# Reading a nanobody interface with a RelE/ParE family toxin

The target is a RelE/ParE family toxin from a type II toxin-antitoxin system of Duganella, possibly a single domain of that protein. The site is mostly helical and mixes hydrophobic and charged side chains.

Target sequence: MSNPSGTSAKCTIRWSSPAEAAMRKTLDHIFLQDPFAAAMVKKRLTAALDVISLQPNIGTPARTKSPRRFPIPKTGHVIEYRFAGNQVVITRWARHAQVRKL

Starting nanobody: QVQLQESGGGLVQAGGSLRLSCAASGSTSSIDGMGWYRQAPGKEREFVAAILRDGRTNYADSVKGRFTISRDNAKNTVYLQMNSLKPEDTAVYYCAVQDYRDFFRDYWGQGTQVTVSS

Modelled complex:
């Protein structure tokens, strides 16, 4: 079966071990308080990853051009990632800062 | 794929007890959190209790001291022991599980009715 459904190929998404652990810790904490809230955060993260996989340049580049930052809407969290070729690696999961340096 | 099978609901008199079960089957190796919520007709759904694989738990204030959540990781099954039941506990109780392997799948049971008569 050949499937040309992606007119632009999605990048693969991988997580560094520290970023994955931080994300899981956050989701565990939210799940203990409200499984529905955890589900909503997961849905918003999935949507963000889908956008990044199709448009890996969309995140805001850091001072050193990498990593890029993408705030996850309505979750209070941001992911940082690097992109090369057709691979995206999530390198950081963090709370979105209220006061931000440029 | 994860399938959830709930059981243990029914009709009970106030002051009585019920034990709910929710068994997860299929691709269960990455399930972490398991829990329960409930919804009565015309009301918003309400968190009841949750338990993580490492045993940490949390309960809604309305059920603390009366309900106990537990799990059997070998069977991928979560239990809710409900004691000292009150008419306001009447609701459909839904099982929820959190799975990390396929990233962000949510699994929800079909619900089991609990009715507490006065």
């Amino acid at each position: 079966m050949s499937n040309p459904s992606g007119t632009s190929a999605k990048c693969t998404i991988r997580w560094s071990s520290p970023a994955e652990a931080a994300m899981r810790k956050t989701l565990d904490h939210i799940f203990l308080q409200d499984p529905f809230a955890a589900a909503m955060v997961k849905k918003r993260l999935t949507a963000a990853l889908d956008v990044i996989s199709l448009q890996p340049n969309i995140g805001t580049p850091a001072r050193t051009k990498s990593p890029r930052r993408f705030p996850i809407p309505k979750t209070g969290h941001v992911i940082e990632y690097r992109f090369a070729g057709n691979q995206v690696v999530i390198t950081r999961w963090a709370r979105h800062a209220q006061v931000r340096k440029l | 794929q994860v399938q959830l099978q709930e059981s243990g609901g029914g009709l009970v008199q106030a002051g009585g007890s019920l034990r709910l079960s929710c068994a997860a089957s299929g691709s269960t190796s990455s399930i972490d959190g398991m829990g329960w919520y409930r919804q009565a007709p015309g009301k918003e759904r309400e968190f009841v209790a949750a338990i993580l694989r490492d045993g940490r738990t949390n309960y809604a204030d309305s059920v603390k001291g009366r309900f106990t959540i537990s799990r059997d990781n070998a069977k991928n099954t979560v239990y809710l022991q409900m004691n000292s039941l009150k008419p306001e506990d009447t609701a459909v109780y839904y099982c929820a599980v959190q799975d990390y392997r396929d990233f962000f799948r949510d699994y929800w049971g079909q619900g089991t009715q609990v009715t507490v008569s006065s």

All structures and binding outcomes here come from computed models of the complex, not from measurement. Numbering is sequential along each chain rather than by an antibody scheme, and residues are the binder's unless marked as the target's. Each mutant is made from, and compared with, the best design so far, called the incumbent.

## CDR2, CDR3 and the target helix around L32

Problem. R56 in CDR2 only grazes target L32. Classify the R56M mutant's predicted effect as affinity-enhancing, affinity-reducing, or neutral.

Solution. Affinity-reducing, in the prediction. Methionine rests against target L32, but that contact apparently does not repay the loss of a positive charge near target D28.

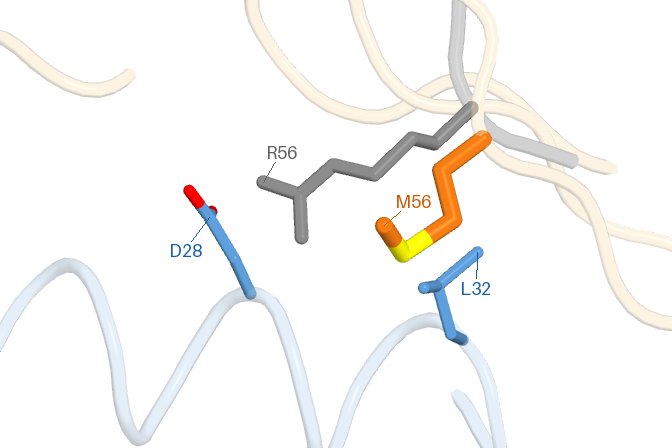
R56M beside target D28 and L32, with the old side chain gray, the new one orange and target residues blue. Here and below, any dashes link polar atoms that lie close in one sampled model; the text follows the consensus of the predictions, so the two can differ.

Problem. L52 in CDR2 lies against target D28 and L32. In what direction, if any, would L52E move predicted binding?

Solution. Sharply downward. No reliable pose emerges. The replacement probably both spoils a hydrophobic contact and brings a carboxylate up against target D28.

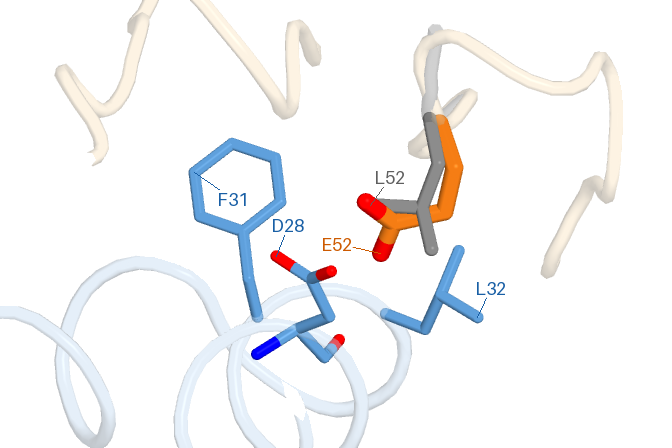
L52E overlaid on the incumbent's pose, with target D28, F31 and L32.

Problem. Q98 in CDR3 contacts target L27, F31 and K42. Would you expect Q98L to loosen the binder's hold?

Solution. No, the modelled hold tightens, and this mutant becomes the incumbent. Leucine keeps target L27 and F31, a nonpolar pair that likely suits it better than an amide. Elsewhere, R56 gains a salt bridge to target D28, and D102 a backbone hydrogen bond to target K42.

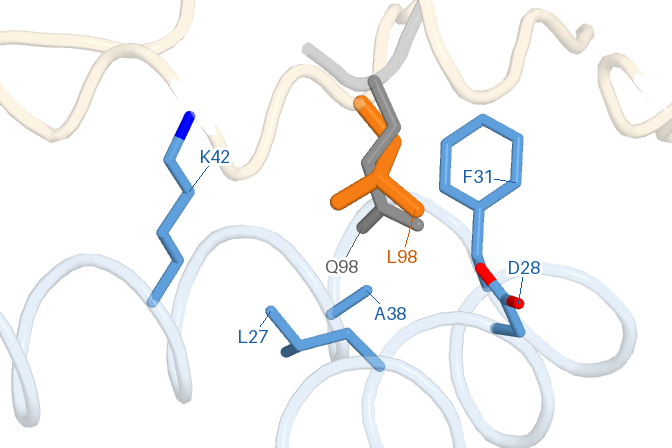
Q98L among target L27, F31 and K42.

Problem. N58 in CDR2 touches target L32 and hydrogen-bonds to its backbone. Up, down, or flat: predicted binding after N58Y?

Solution. Far down. The mutant cannot be placed with confidence. A large ring probably cannot reproduce the short amide's bond to the backbone.

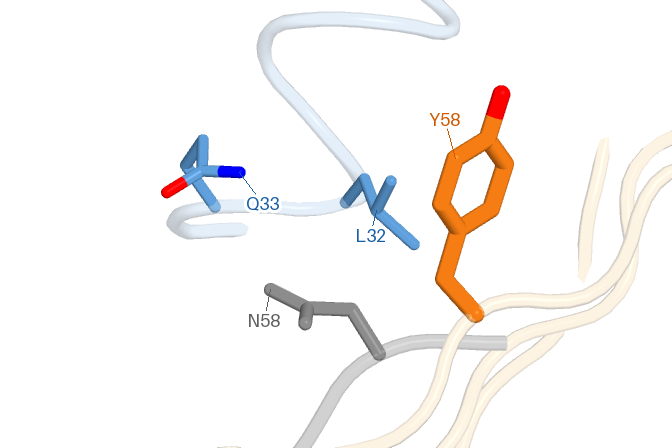
N58Y near target L32 and Q33.

Problem. In CDR3, L98 contacts target L27 and F31, while Y100 contacts target R24 and L27. Is L98A with Y100G predicted to be affinity-enhancing, affinity-reducing, or neutral?

Solution. Strongly affinity-reducing, as computed. A98 retains only target F31, and G100 makes a backbone hydrogen bond to target R24. Both lose target L27, which suggests that reduced packing is the cost, though the two replacements cannot be judged separately.

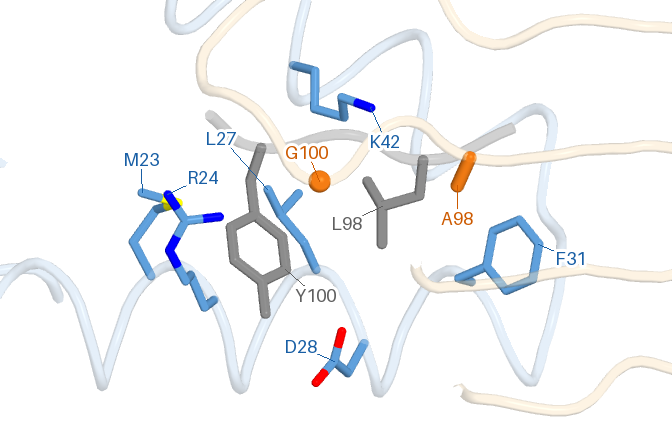
L98A and Y100G with target R24, L27 and F31.

## The surface facing target F31

Problem. A50 in CDR2 sits against target F31 and L32. Which way, if any, would A50I move modelled binding?

Solution. Steeply downward. Isoleucine merely brushes target F31, the pose shifts, and framework R45 loses target F36. There seems to be too little room for a branched side chain.

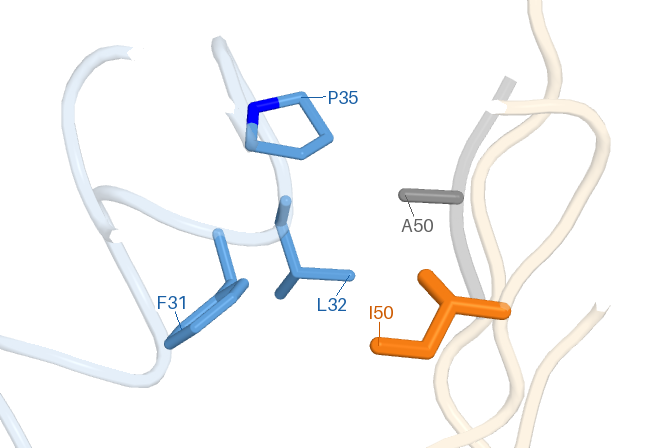
A50I beside target F31, L32 and P35.

Problem. G33 in CDR1 has only faint contact with target F31. Would you expect G33L to loosen the hold?

Solution. Yes, the predicted hold loosens greatly. Leucine does meet target F31, but the binder moves, parting R45 from target F36 and breaking the salt bridge from R56 to target D28. The added bulk appears to buy one contact at the expense of the wider fit.

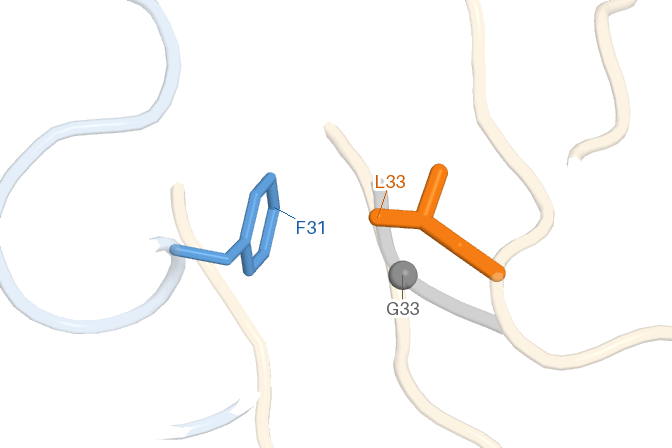
G33L next to target F31.

Problem. G35 in CDR1 also just reaches target F31. Up, down, or flat: computed binding after G35D?

Solution. Down, by a lot, with no dependable pose. A plausible cause is the cost of stripping water from a carboxylate beside an aromatic ring.

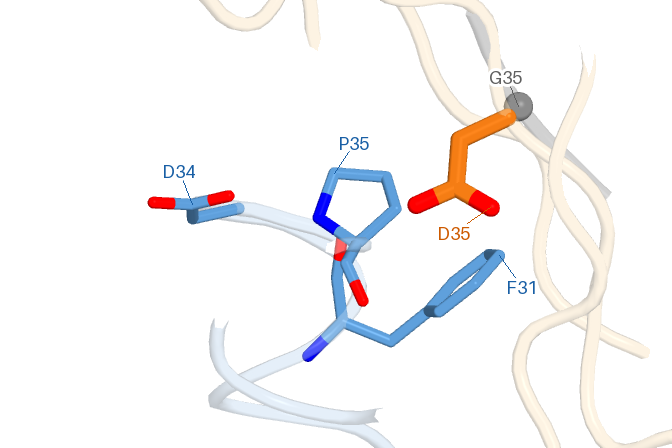
G35D overlaid on the incumbent's pose, with target F31, D34 and P35.

Problem. L52 contacts target D28 and L32, and V97 in CDR3 grazes target F31. Classify L52D with V97A as enhancing, reducing, or neutral for predicted affinity.

Solution. Strongly reducing, and the model settles on no trustworthy pose. The resemblance to L52E suggests that an acid is again unwelcome near target D28, although V97A may contribute.

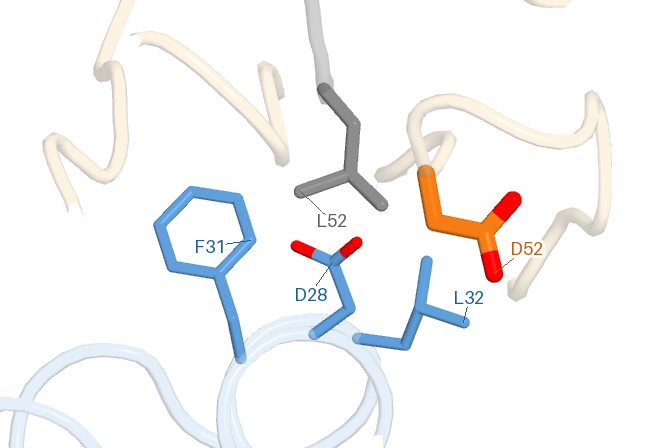
L52D with target D28, F31 and L32.

Problem. G35 skims target F31, while L98 lies against target L27 and F31. In what direction, if any, would G35M with L98W move predicted binding?

Solution. Downward. M35 reaches target P35 and F36, and W98 contacts target F31, A38 and K42 but not L27. Meanwhile A50 loses target L32, and D102 its bond to target K42. Two larger side chains may disturb their neighbours, but neither can be blamed alone.

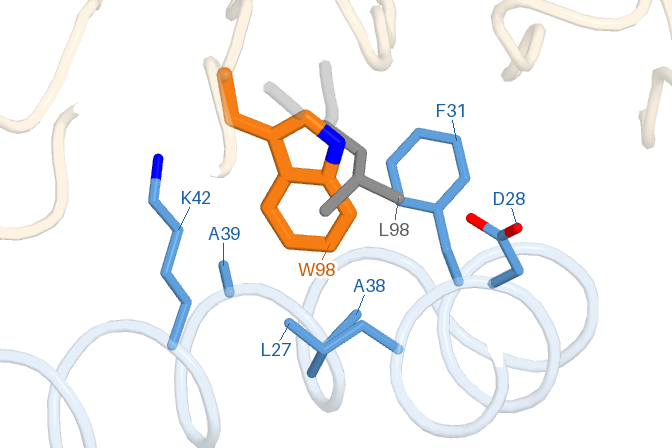
L98W among target L27, F31, A38 and K42.

## CDR1, CDR3 and the target's charged side chains

Problem. T28 in CDR1 has no lasting target contact, and D99 in CDR3 makes a backbone hydrogen bond to target K42. Would you expect T28V with D99T to loosen the hold?

Solution. No, the predicted hold tightens, and both replacements enter the incumbent. V28 still has no lasting contact, and T99 only brushes target K42. The gains lie elsewhere: Y100 meets target D28, R101 forms a salt bridge with target E20, and Y107 reaches target A39. CDR3 may be settling differently, but direct contacts do not explain the result or show which replacement matters.

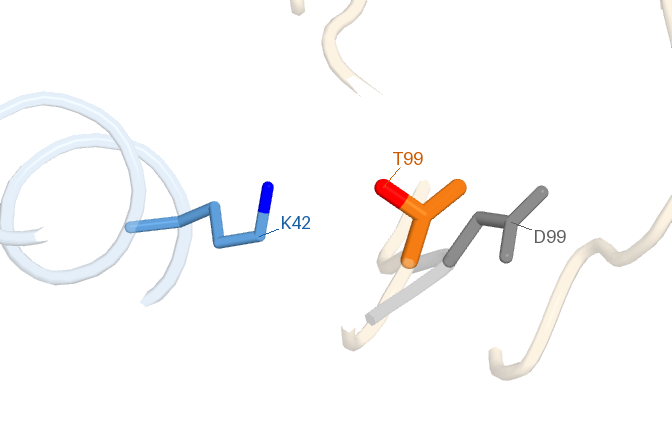
D99T beside target K42.

Problem. Y100 now rests on target R24 and D28 and hydrogen-bonds to the latter. Up, down, or flat: predicted binding after Y100D?

Solution. Far down. Aspartate gives up those contacts and scarcely reaches target K42. As the earlier mutant containing Y100G also suggests, this position probably needs the ring's reach and surface. Target D28 may repel the acid as well.

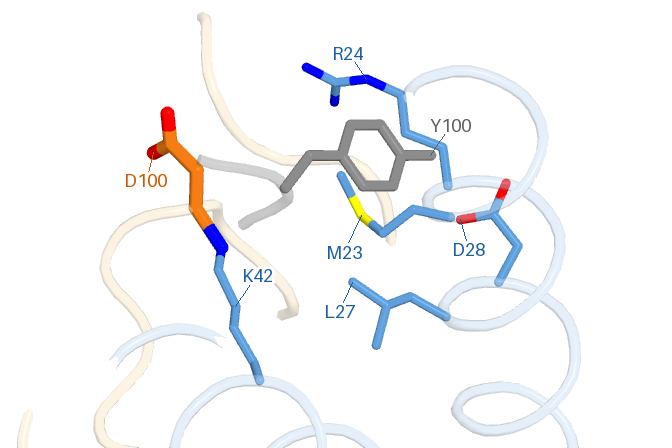
Y100D with target R24, D28 and K42.

Problem. Y107 in CDR3 lies along target A39, K42 and K43. Classify the expected effect of Y107G as affinity-enhancing, affinity-reducing, or neutral.

Solution. About neutral in the model, so the incumbent keeps Y107. Glycine makes no persistent contact, while T99 gains a hydrogen bond to target K42. Either the ring contributes little or the new bond offsets its loss.

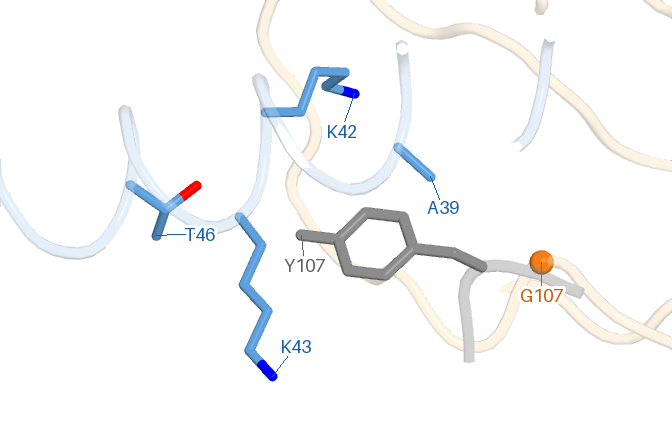
Y107G near target A39, K42 and K43.

Problem. G33 is in marginal contact with target F31. In what direction, if any, would G33E move computed binding?

Solution. Sharply downward. Glutamate forms a salt bridge with target K42, but the pose shifts and framework Y37 and R45 both lose target F36. Since leucine also displaces the binder from here, size is the likelier problem than charge.

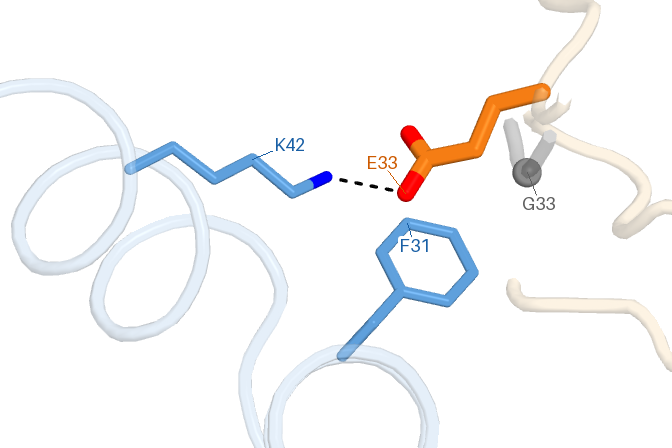
G33E with target F31 and K42.

Problem. Y107 still contacts target A39, K42 and K43. Would you expect Y107L to loosen the hold?

Solution. No, the modelled hold tightens, and this mutant becomes the incumbent. Leucine keeps target A39 and K42, T99 hydrogen-bonds to target K42, and F103 reaches target L49, although R101 loses its bridge to target E20. Glycine allows the same T99 bond, so leucine's advantage may be that it permits this bond while still supplying packing.

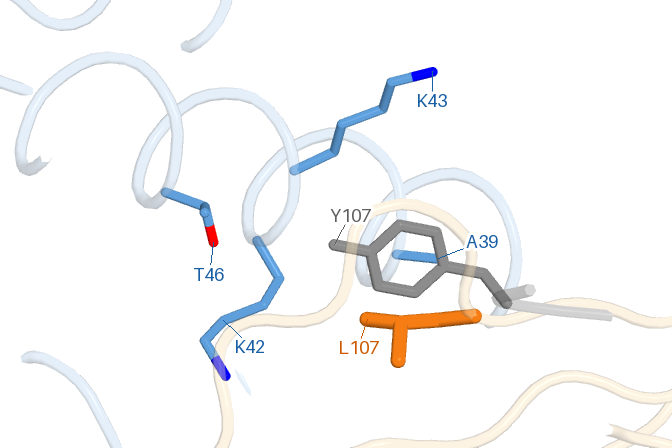
Y107L near target A39, K42 and K43.

Problem. F103 in CDR3 nestles against target K42, L45, T46 and L49. Up, down, or flat: predicted binding after F103R?

Solution. Roughly flat, and the incumbent stays. Arginine keeps target T46, and both it and R105 form salt bridges with target D50. These gains plausibly balance the lost hydrophobic contacts and the new charge's closeness to target K10.

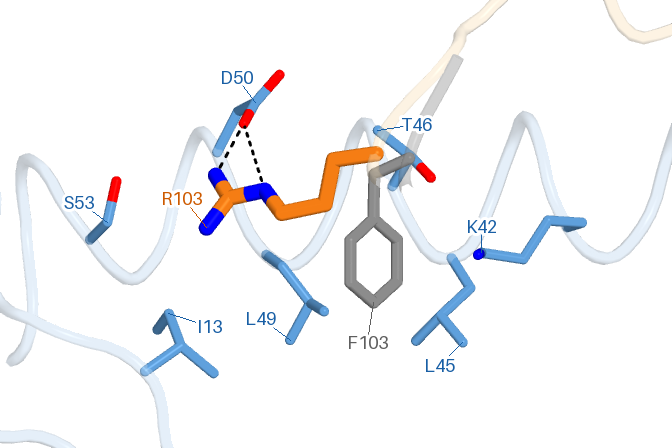
F103R among target L45, T46, L49 and D50.

## The whole interface

The best design carries T28V, Q98L, D99T and Y107L. It is predicted to bind far better than the starting nanobody, and its interface is modelled with confidence.

Final sequence: QVQLQESGGGLVQAGGSLRLSCAASGSVSSIDGMGWYRQAPGKEREFVAAILRDGRTNYADSVKGRFTISRDNAKNTVYLQMNSLKPEDTAVYYCAVLTYRDFFRDLWGQGTQVTVSS

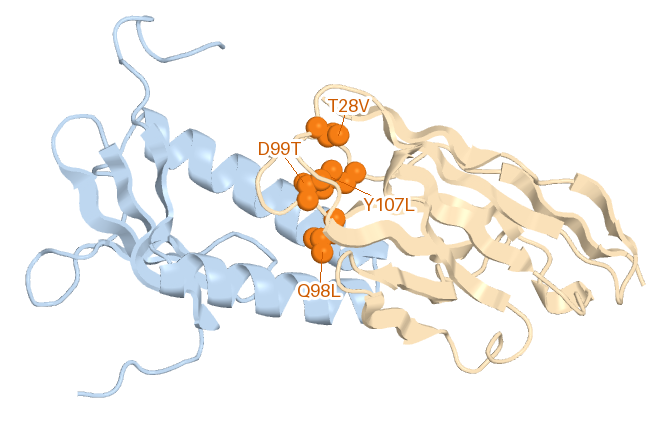
The final complex, with the target pale blue, the binder pale orange and side chains that differ from the start as orange spheres.

The predictions favor a close hydrophobic fit over target L27, F31 and L32, supplied by leucines at binder positions 52 and 98 and a small alanine at 50. Around that core they favor specific polar partners: N58 for the backbone of target L32, and R56 and aromatic Y100 for target D28. Framework Y37, R45, F47 and W108 cover the region around target P35 and F36, though no mutant tests them.

Along target A39 and K42, the models prefer leucine at 107 to tyrosine or glycine, with T99 and D102 hydrogen-bonding to target K42. Position 103 accepts either aromatic packing or an arginine salt bridge.

The predictions argue against acids at 52 and 100, a bulky ring at 58, and enlarging G33, A50 or, probably, G35. Near target F31, a new contact is unlikely to pay if the whole binder has to move to make it.